The target is RNA polymerase subunit sigma-24 from Planctomycetia.

Target sequence: MTGSDEHREHVLRAAFELREELLAYARSLLGNYSAAEDAVQEAFLIVVKKHESFQDGTSLLAWCRAIVRIEVLKAKDRYHRDRSLIERVLDDSVDAAFEEFQQSRSQAESDQRRDALVNCVEMLPERAQKVLKSRMADELGYPQIGERLSMSIEAVRKSLFRAKKQVRECVESKLRPA

Starting minibinder sequence: MSDDEIEEEIELLEALLKSAESFLPSYIARFKALVKSSNGKGGLGPVSPAARRRFRQTKAFMKRLIRRIKRKIKKLQ

In silico complex, binder last:
């Protein structure tokens, strides 16, 4: 396996791990699950074509979202008569989207972390979500959480410790540099 | 599109296909392991209905992607 093939495989596998985030992003733009799925599937074809443009150490999620955004624009314009012009703009826009990502890296990293955090919290069992929300969003102490959720203080402490650990590991796996 | 461009496109599609066909079984195995550990010791409880739905949807998505890639390859040949 060559270094170029190894990089391509790494980027592709990491991008597959992000499909749910990319689908949510596309769905927020298109409002239709079927159209969002098509856009993300087309984005993966672009990812394989443009994988050398992705710089290791930068946010793969932000780069993939830029590609998905372009595919969303193509989907919205599919009935426009100058489709070949759109395809030429798409090729240039993938490289431009990567440049834009680099210029707004700190903003993209903040958005990427927030999206990953929300997703990872939603994967927790409902009770664990309630404990975590009560502590982090409502700023309740352990006794107040225990009273609210009919849990002992020790059960709250253990649940919170495990939930935080699982969320941290989940978020770190989604944000690992490609 | 020249013959060289077609061959390059097929090679890229085959790389994507191979990667997707490798990813899907590993993803399924990881979910099965998650279900097993969730039921055991110190776990946070059974895997949520939302997580099970996401697994089914991701599995279906990857299968459709694989079919789409195969169709694109066949169309170029």
């Amino acid at each position: 396996m060559t270094g170029s093939d190894e990089h391509r495989e790494h980027v592709l596998r990491a991008a597959f791990e992000l499909r749910e985030e990319l689908l949510a992003y596309a769905r927020s733009l298109l409002g239709n699950y079927s159209a969002a799925e098509d856009a993300v599937q087309e984005a993966f074809l672009i990812v394989v074509k443009k994988h050398e443009s992705f710089q290791d150490g930068t946010s793969l999620l932000a780069w993939c979202r830029a590609i998905v955004r372009i595919e969303v624009l193509k989907a919205k314009d599919r009935y426009h008569r100058d489709r070949s012009l759109i395809e030429r703009v798409l090729d240039d826009s993938v490289d431009a989207a990567f440049e834009e990502f680099q210029q707004s890296r700190s903003q993209a990293e903040s958005d990427q972390r927030r999206d990953a955090l929300v997703n990872c919290v939603e994967m927790l069992p409902e009770r664990a979500q309630k404990v975590l929300k009560s502590r982090m969003a409502d700023e309740l102490g352990y006794p107040q959480i225990g009273e609210r959720l009919s849990m002992s203080i020790e059960a709250v402490r253990k649940s919170l410790f495990r939930a935080k650990k699982q969320v941290r590991e989940c978020v770190e796996s989604k944000l690992r540099p490609a | 599109m020249s013959d060289d461009e077609i061959e390059e496109e097929i090679e890229l599609l085959e790389a994507l296909l191979k990667s997707a066909e490798s990813f899907l079984p590993s993803y399924i195995a990881r979910f099965k392991a998650l279900v097993k550990s969730s039921n055991g010791k110190g776990g946070l409880g059974p895997v949520s209905p939302a997580a099970r739905r996401r697994f089914r949807q991701t599995k279906a998505f990857m299968k459709r992607l694989i079919r789409r890639i195969k169709r694109k390859i066949k169309k170029l040949q």

All structures and binding outcomes here come from computation, and none has been measured.

The binder's F23 lies against the target's F16 and E17, and its M62 also meets F16. Does F23W/M62R favour predicted binding or disfavour it?

It strongly disfavours it, leaving no reliable bound structure. Tryptophan may crowd the site, or arginine may put a charge on a nonpolar patch, but the pair cannot separate these explanations.

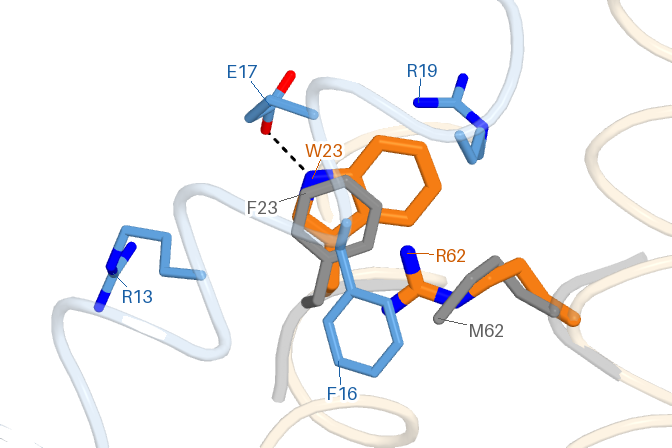
F23W/M62R near target R13, F16, E17 and R19, with old side chains gray, new ones orange and target residues blue. Here and below, any dashes link polar atoms that lie close in one sampled model; the text follows the consensus of the predictions, so the two can differ.

The binder's L65 rests on the target's F16 and Q41. Would L65V tighten or loosen the modelled grip?

Loosen it, by a lot. Valine keeps Q41 and trades F16 for the target's F44, while binder L16 also reaches F44 and binder T58 gains a hydrogen bond to target E20. These contacts do not explain the drop, though valine's poorer fit in helices may contribute.

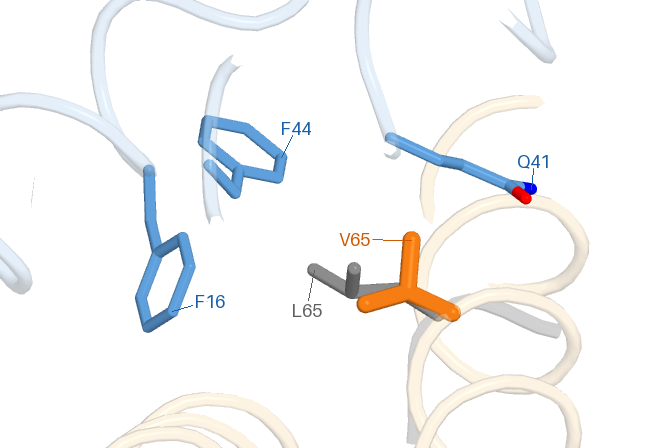
L65V with target F16, Q41 and F44.

The binder's S19 hydrogen-bonds to target E9 and touches target L12, while its Q57 has no lasting partner. Would you expect S19A/Q57E to destabilise the complex?

No, predicted stability stays about the same, and neither mutation is kept. Alanine gives up the hydrogen bond but touches both L12 and F16 of the target, perhaps an even trade. The new glutamate finds no steady partner.

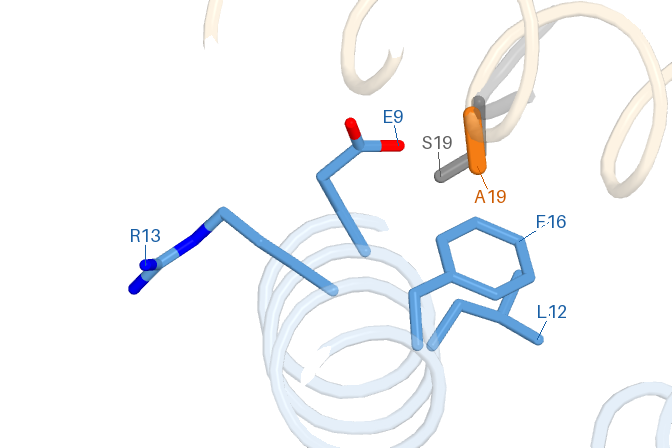
S19A with target E9, L12, R13 and F16.

Neither E8 nor S26, both in the binder's first helix, makes steady contact with the target. Is E8K/S26D a predicted upgrade over the best design so far?

Yes, it is an upgrade, and both mutations carry forward. Binder D26 forms a salt bridge with target R13, and binder F23 gains contact with target R13 and R19, although binder R68 stops leaning on target E42. The new charge pair is the likeliest reason, since binder K8 has no steady contact, but neither mutation is tested alone.

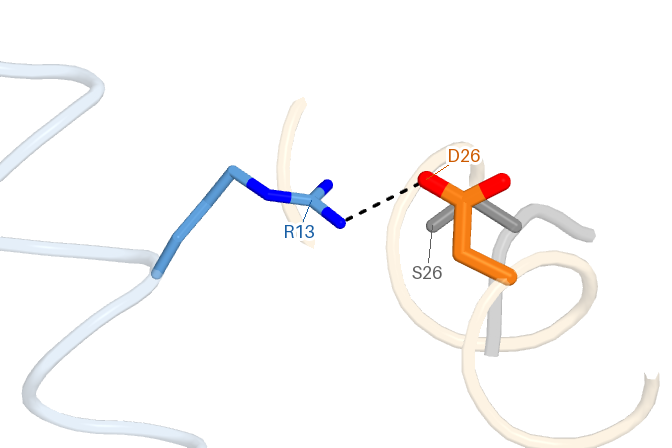
S26D with target R13.

The binder's A15 sits against target R8, and its K72 now forms a salt bridge with target E42 and lies on target L45. Could you advise whether A15Y/K72Q weakens or strengthens the computed grip?

It weakens it greatly, and no dependable complex emerges. Tyrosine may not fit where alanine did, and glutamine lacks the charge to pair with E42. Either could be responsible.

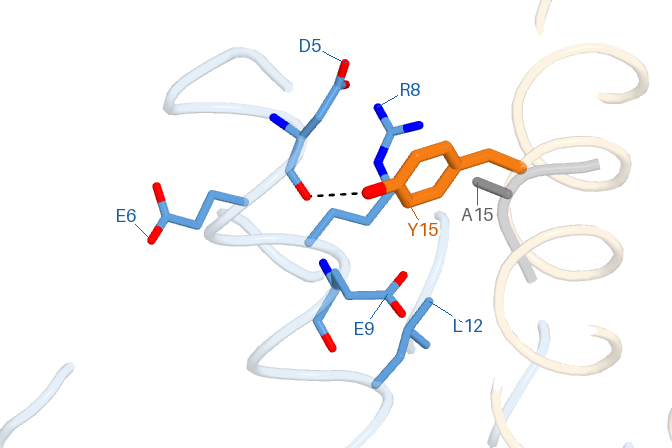
A15Y with target D5, E6, R8, E9 and L12.

In the binder's second helix, M62 touches the target's F16. Does M62Y favour binding in the model, or disfavour it?

It favours it, and joins E8K/S26D in the best design so far. Tyrosine keeps the F16 contact, hydrogen-bonds to that residue's backbone and reaches target R19. Binder F23 and Y27 no longer lie against R19, and binder F61 leaves target L23. An uncharged ring tipped with a hydroxyl probably suits this spot because it can both cover nonpolar surface and satisfy a backbone group.

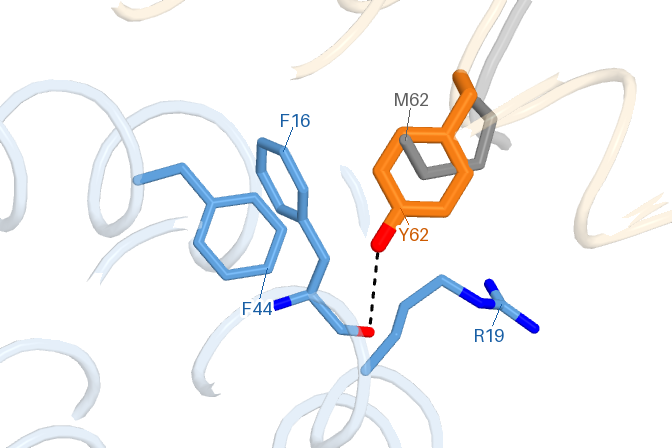
M62Y with target F16, R19 and F44.

In the binder's loop, L44 meets target P125 and R162, while S48 only grazes target E122, L124, P125, E126 and Q129. Would L44F/S48N tighten or loosen the predicted grip?

Neither, it seems, so the pair is set aside. Neither new side chain holds a steady contact, which suggests that these loop contacts contribute little.

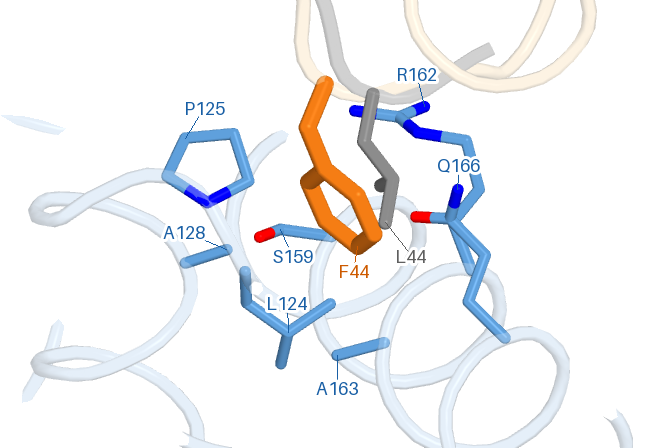
L44F with target L124, P125, R162 and Q166.

The binder's S19 still hydrogen-bonds to target E9, and now touches target L12 and F16. Would you expect S19A alone to destabilise the complex?

No, computed stability is about unchanged, and serine stays. Alanine retains both packing contacts and loses only the hydrogen bond. That bond appears dispensable, perhaps because water can satisfy the glutamate equally well.

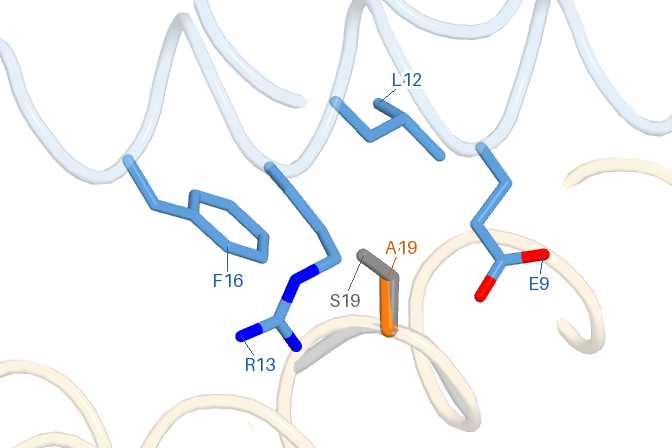
S19A with target E9, L12, R13 and F16.

The binder's R30, in the first helix, makes a salt bridge with target E17. Is R30Y a modelled upgrade over the best design so far?

No, it is a large downgrade. Tyrosine finds no steady partner and the binder shifts position, so that its L44 leaves target P125 and R162 and its R54 loses the bridge to target E122. The positive charge at binder position 30 probably helps hold the whole binder in place.

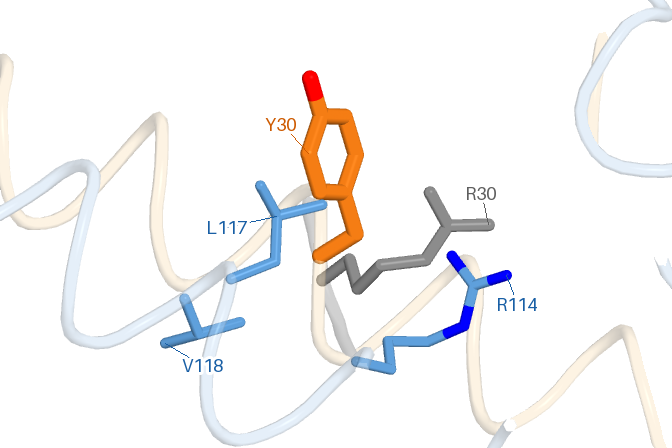
R30Y, shown by overlaying the two designs, with target R114, L117 and V118.

The binder's L12 touches target V48 and K49. Its F61 nestles among target R19, E37, V40, Q41 and F44, with a backbone hydrogen bond to Q41. Does L12M/F61Q weaken or strengthen the expected grip?

It weakens it sharply, with no convincing placement for the binder. Replacing a well-surrounded aromatic ring with polar glutamine is the more plausible cause, though the methionine may share the blame.

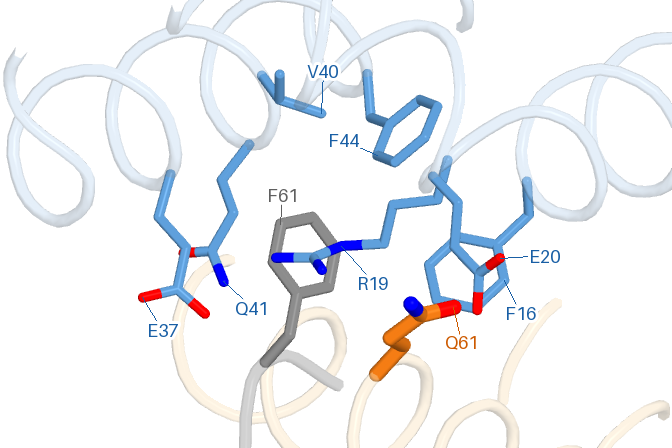
F61Q with target R19, E37, V40, Q41 and F44.

The binder's L65 now touches only target Q41. Its R68 lies along Q41, hydrogen-bonds to it and forms salt bridges with target D38 and E42. Does L65Y/R68N favour or disfavour predicted binding?

It disfavours it. Tyrosine contacts target F16, Q41 and F44 and hydrogen-bonds to the Q41 backbone, but asparagine keeps only a hydrogen bond to Q41. Binder A15 and K72 also lose contact with target R8 and L45 respectively, and binder F61 loses its backbone bond. The missing salt bridges may outweigh anything tyrosine adds, although the ring could itself be disruptive.

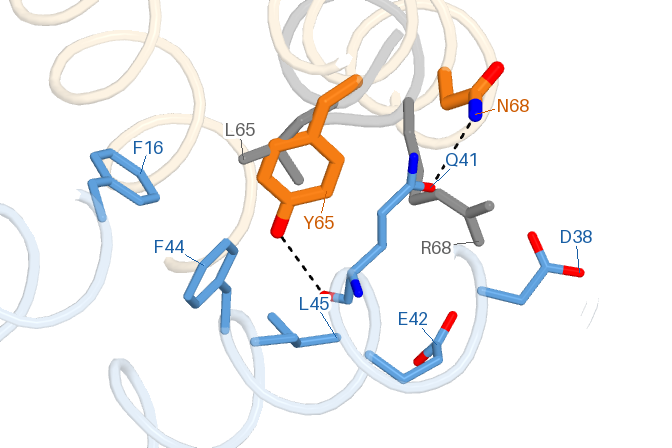
L65Y/R68N with target F16, D38, Q41, E42 and F44.

The binder's T58 rests on target R19 and hydrogen-bonds to both R19 and E20, while its R68 engages target D38, Q41 and E42. Would T58F/R68H tighten or loosen the computed grip?

Loosen it badly, leaving no trustworthy bound structure. Phenylalanine adds bulk and removes threonine's hydroxyl, and histidine is shorter than arginine and mostly uncharged. Either change could undo the polar contacts along the second helix.

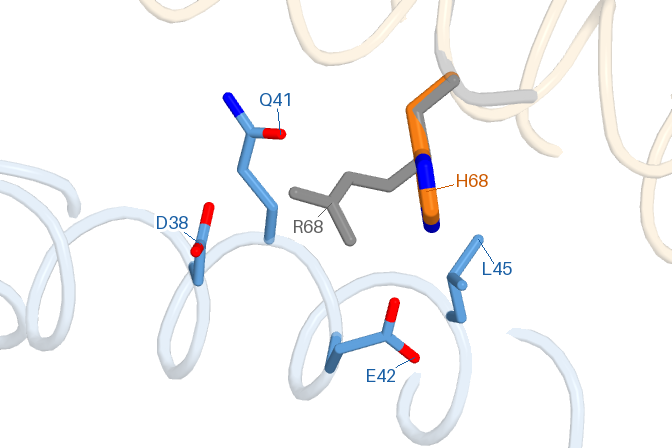
R68H overlaid on the unmutated complex, with target D38, Q41, E42 and L45.

The binder's L16 sits in a nonpolar patch formed by target L12, F16, L45 and V48. Would you expect L16I to destabilise the complex?

No, modelled stability holds roughly level, and leucine is retained. Isoleucine keeps those partners and adds target F44, while binder I69 reaches target L45. The patch seems content with either hydrophobic shape at this size.

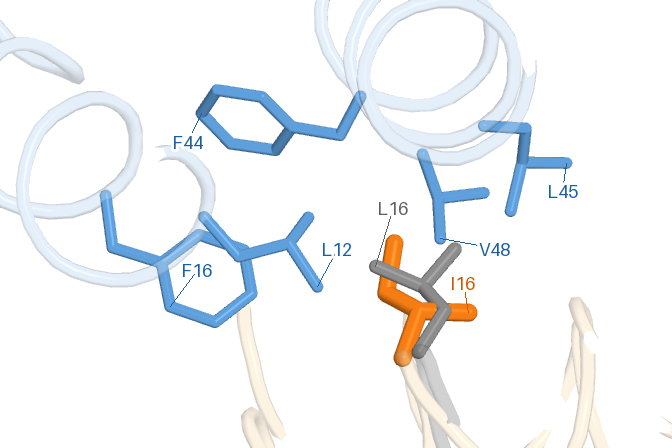
L16I with target L12, F16, F44, L45 and V48.

The binder's Y62 lies against target F16 and R19 and hydrogen-bonds to the F16 backbone, while its K72 engages target E42 and L45. Is Y62I/K72S a predicted upgrade over the best design so far?

No, it is a steep downgrade, without a credible bound arrangement. Isoleucine lacks tyrosine's ring and hydroxyl, and serine lacks lysine's reach and charge. Both losses may matter, but their shares are unknown.

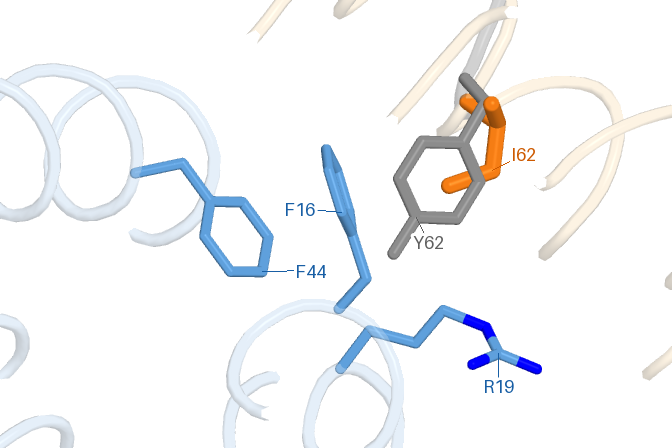
Y62I with target F16, R19 and F44.

The binder's L16 contacts target L12, F16, L45 and V48, and its R54 lies against target E20, forming salt bridges with E20 and E122. Can you say whether L16R/R54K weakens or strengthens the modelled grip?

It weakens it severely, and the binder's placement becomes uncertain. Burying arginine in a nonpolar patch is the likelier problem. Lysine preserves the charge at binder position 54, though it may span the glutamates less well.

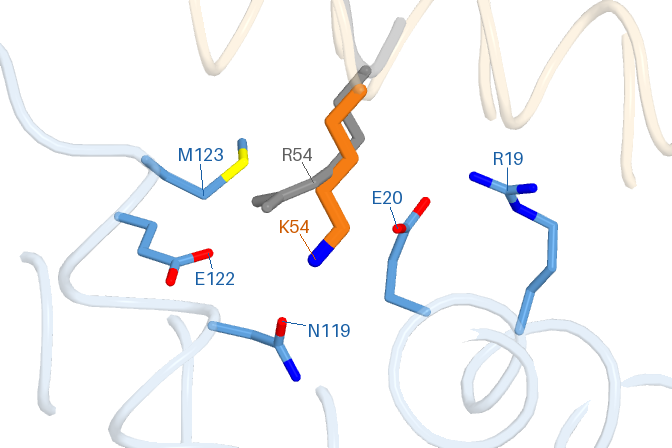
R54K overlaid on the unmutated complex, with target R19, E20, N119, E122 and M123.

The binder's L12 leans on the target's V48 and K49. Does L12N favour predicted binding or disfavour it?

Neither, it seems, and the mutation is not adopted. Asparagine touches the same residues, suggesting that this position is exposed enough to accept a polar side chain. That tolerance also points to F61Q as the likelier cause of the drop with L12M/F61Q.

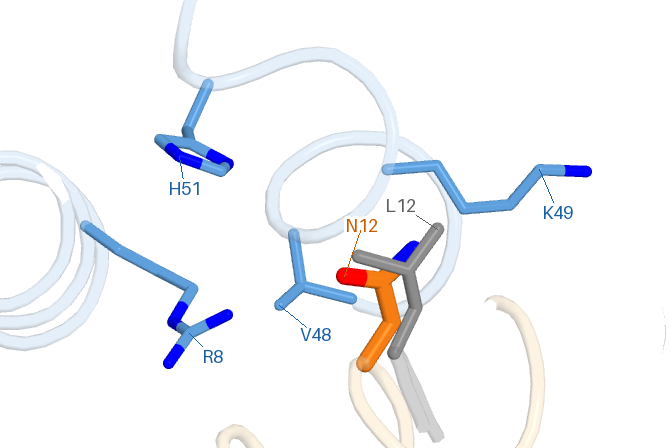
L12N with target R8, V48, K49 and H51.

The best design overall carries E8K/S26D/M62Y. It has a confidently modelled interface and is predicted to bind far better than the starting design.

Final sequence: MSDDEIEKEIELLEALLKSAESFLPDYIARFKALVKSSNGKGGLGPVSPAARRRFRQTKAFYKRLIRRIKRKIKKLQ

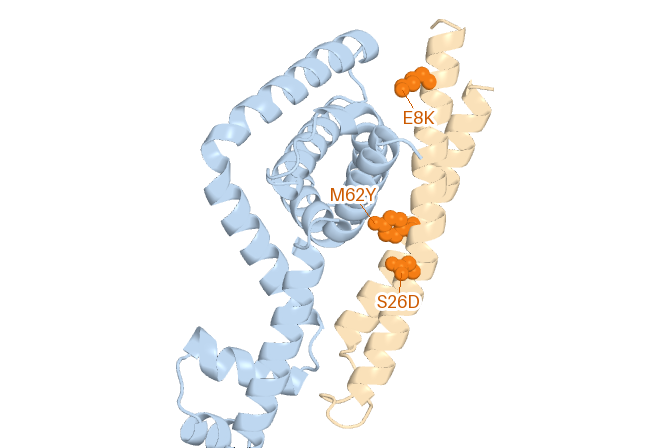
The final complex, with the target pale blue, the binder pale orange and the mutated side chains as orange spheres.

Against this target, the predictions favour a nonpolar centre around its F16, bordered by complementary charges. In the binder, that centre takes leucine or isoleucine at 16, leucine rather than valine at 65, and tyrosine at 62, the only gain traced to a single mutation. Paired trials also support keeping phenylalanine at 23 and 61, alanine at 15 and threonine at 58.

Around the border, the clearest preference is for binder R30 opposite target E17. With less certainty, the predictions favour binder D26 opposite target R13, binder R68 and K72 opposite target D38 and E42, and binder R54 between target E20 and E122. Binder positions 12, 19, 44, 48 and 57 appear more forgiving. The changes to avoid are putting charge into the nonpolar centre, replacing the small residues at 15 and 58 with large rings, and giving up the border's salt bridges, even in exchange for more packing.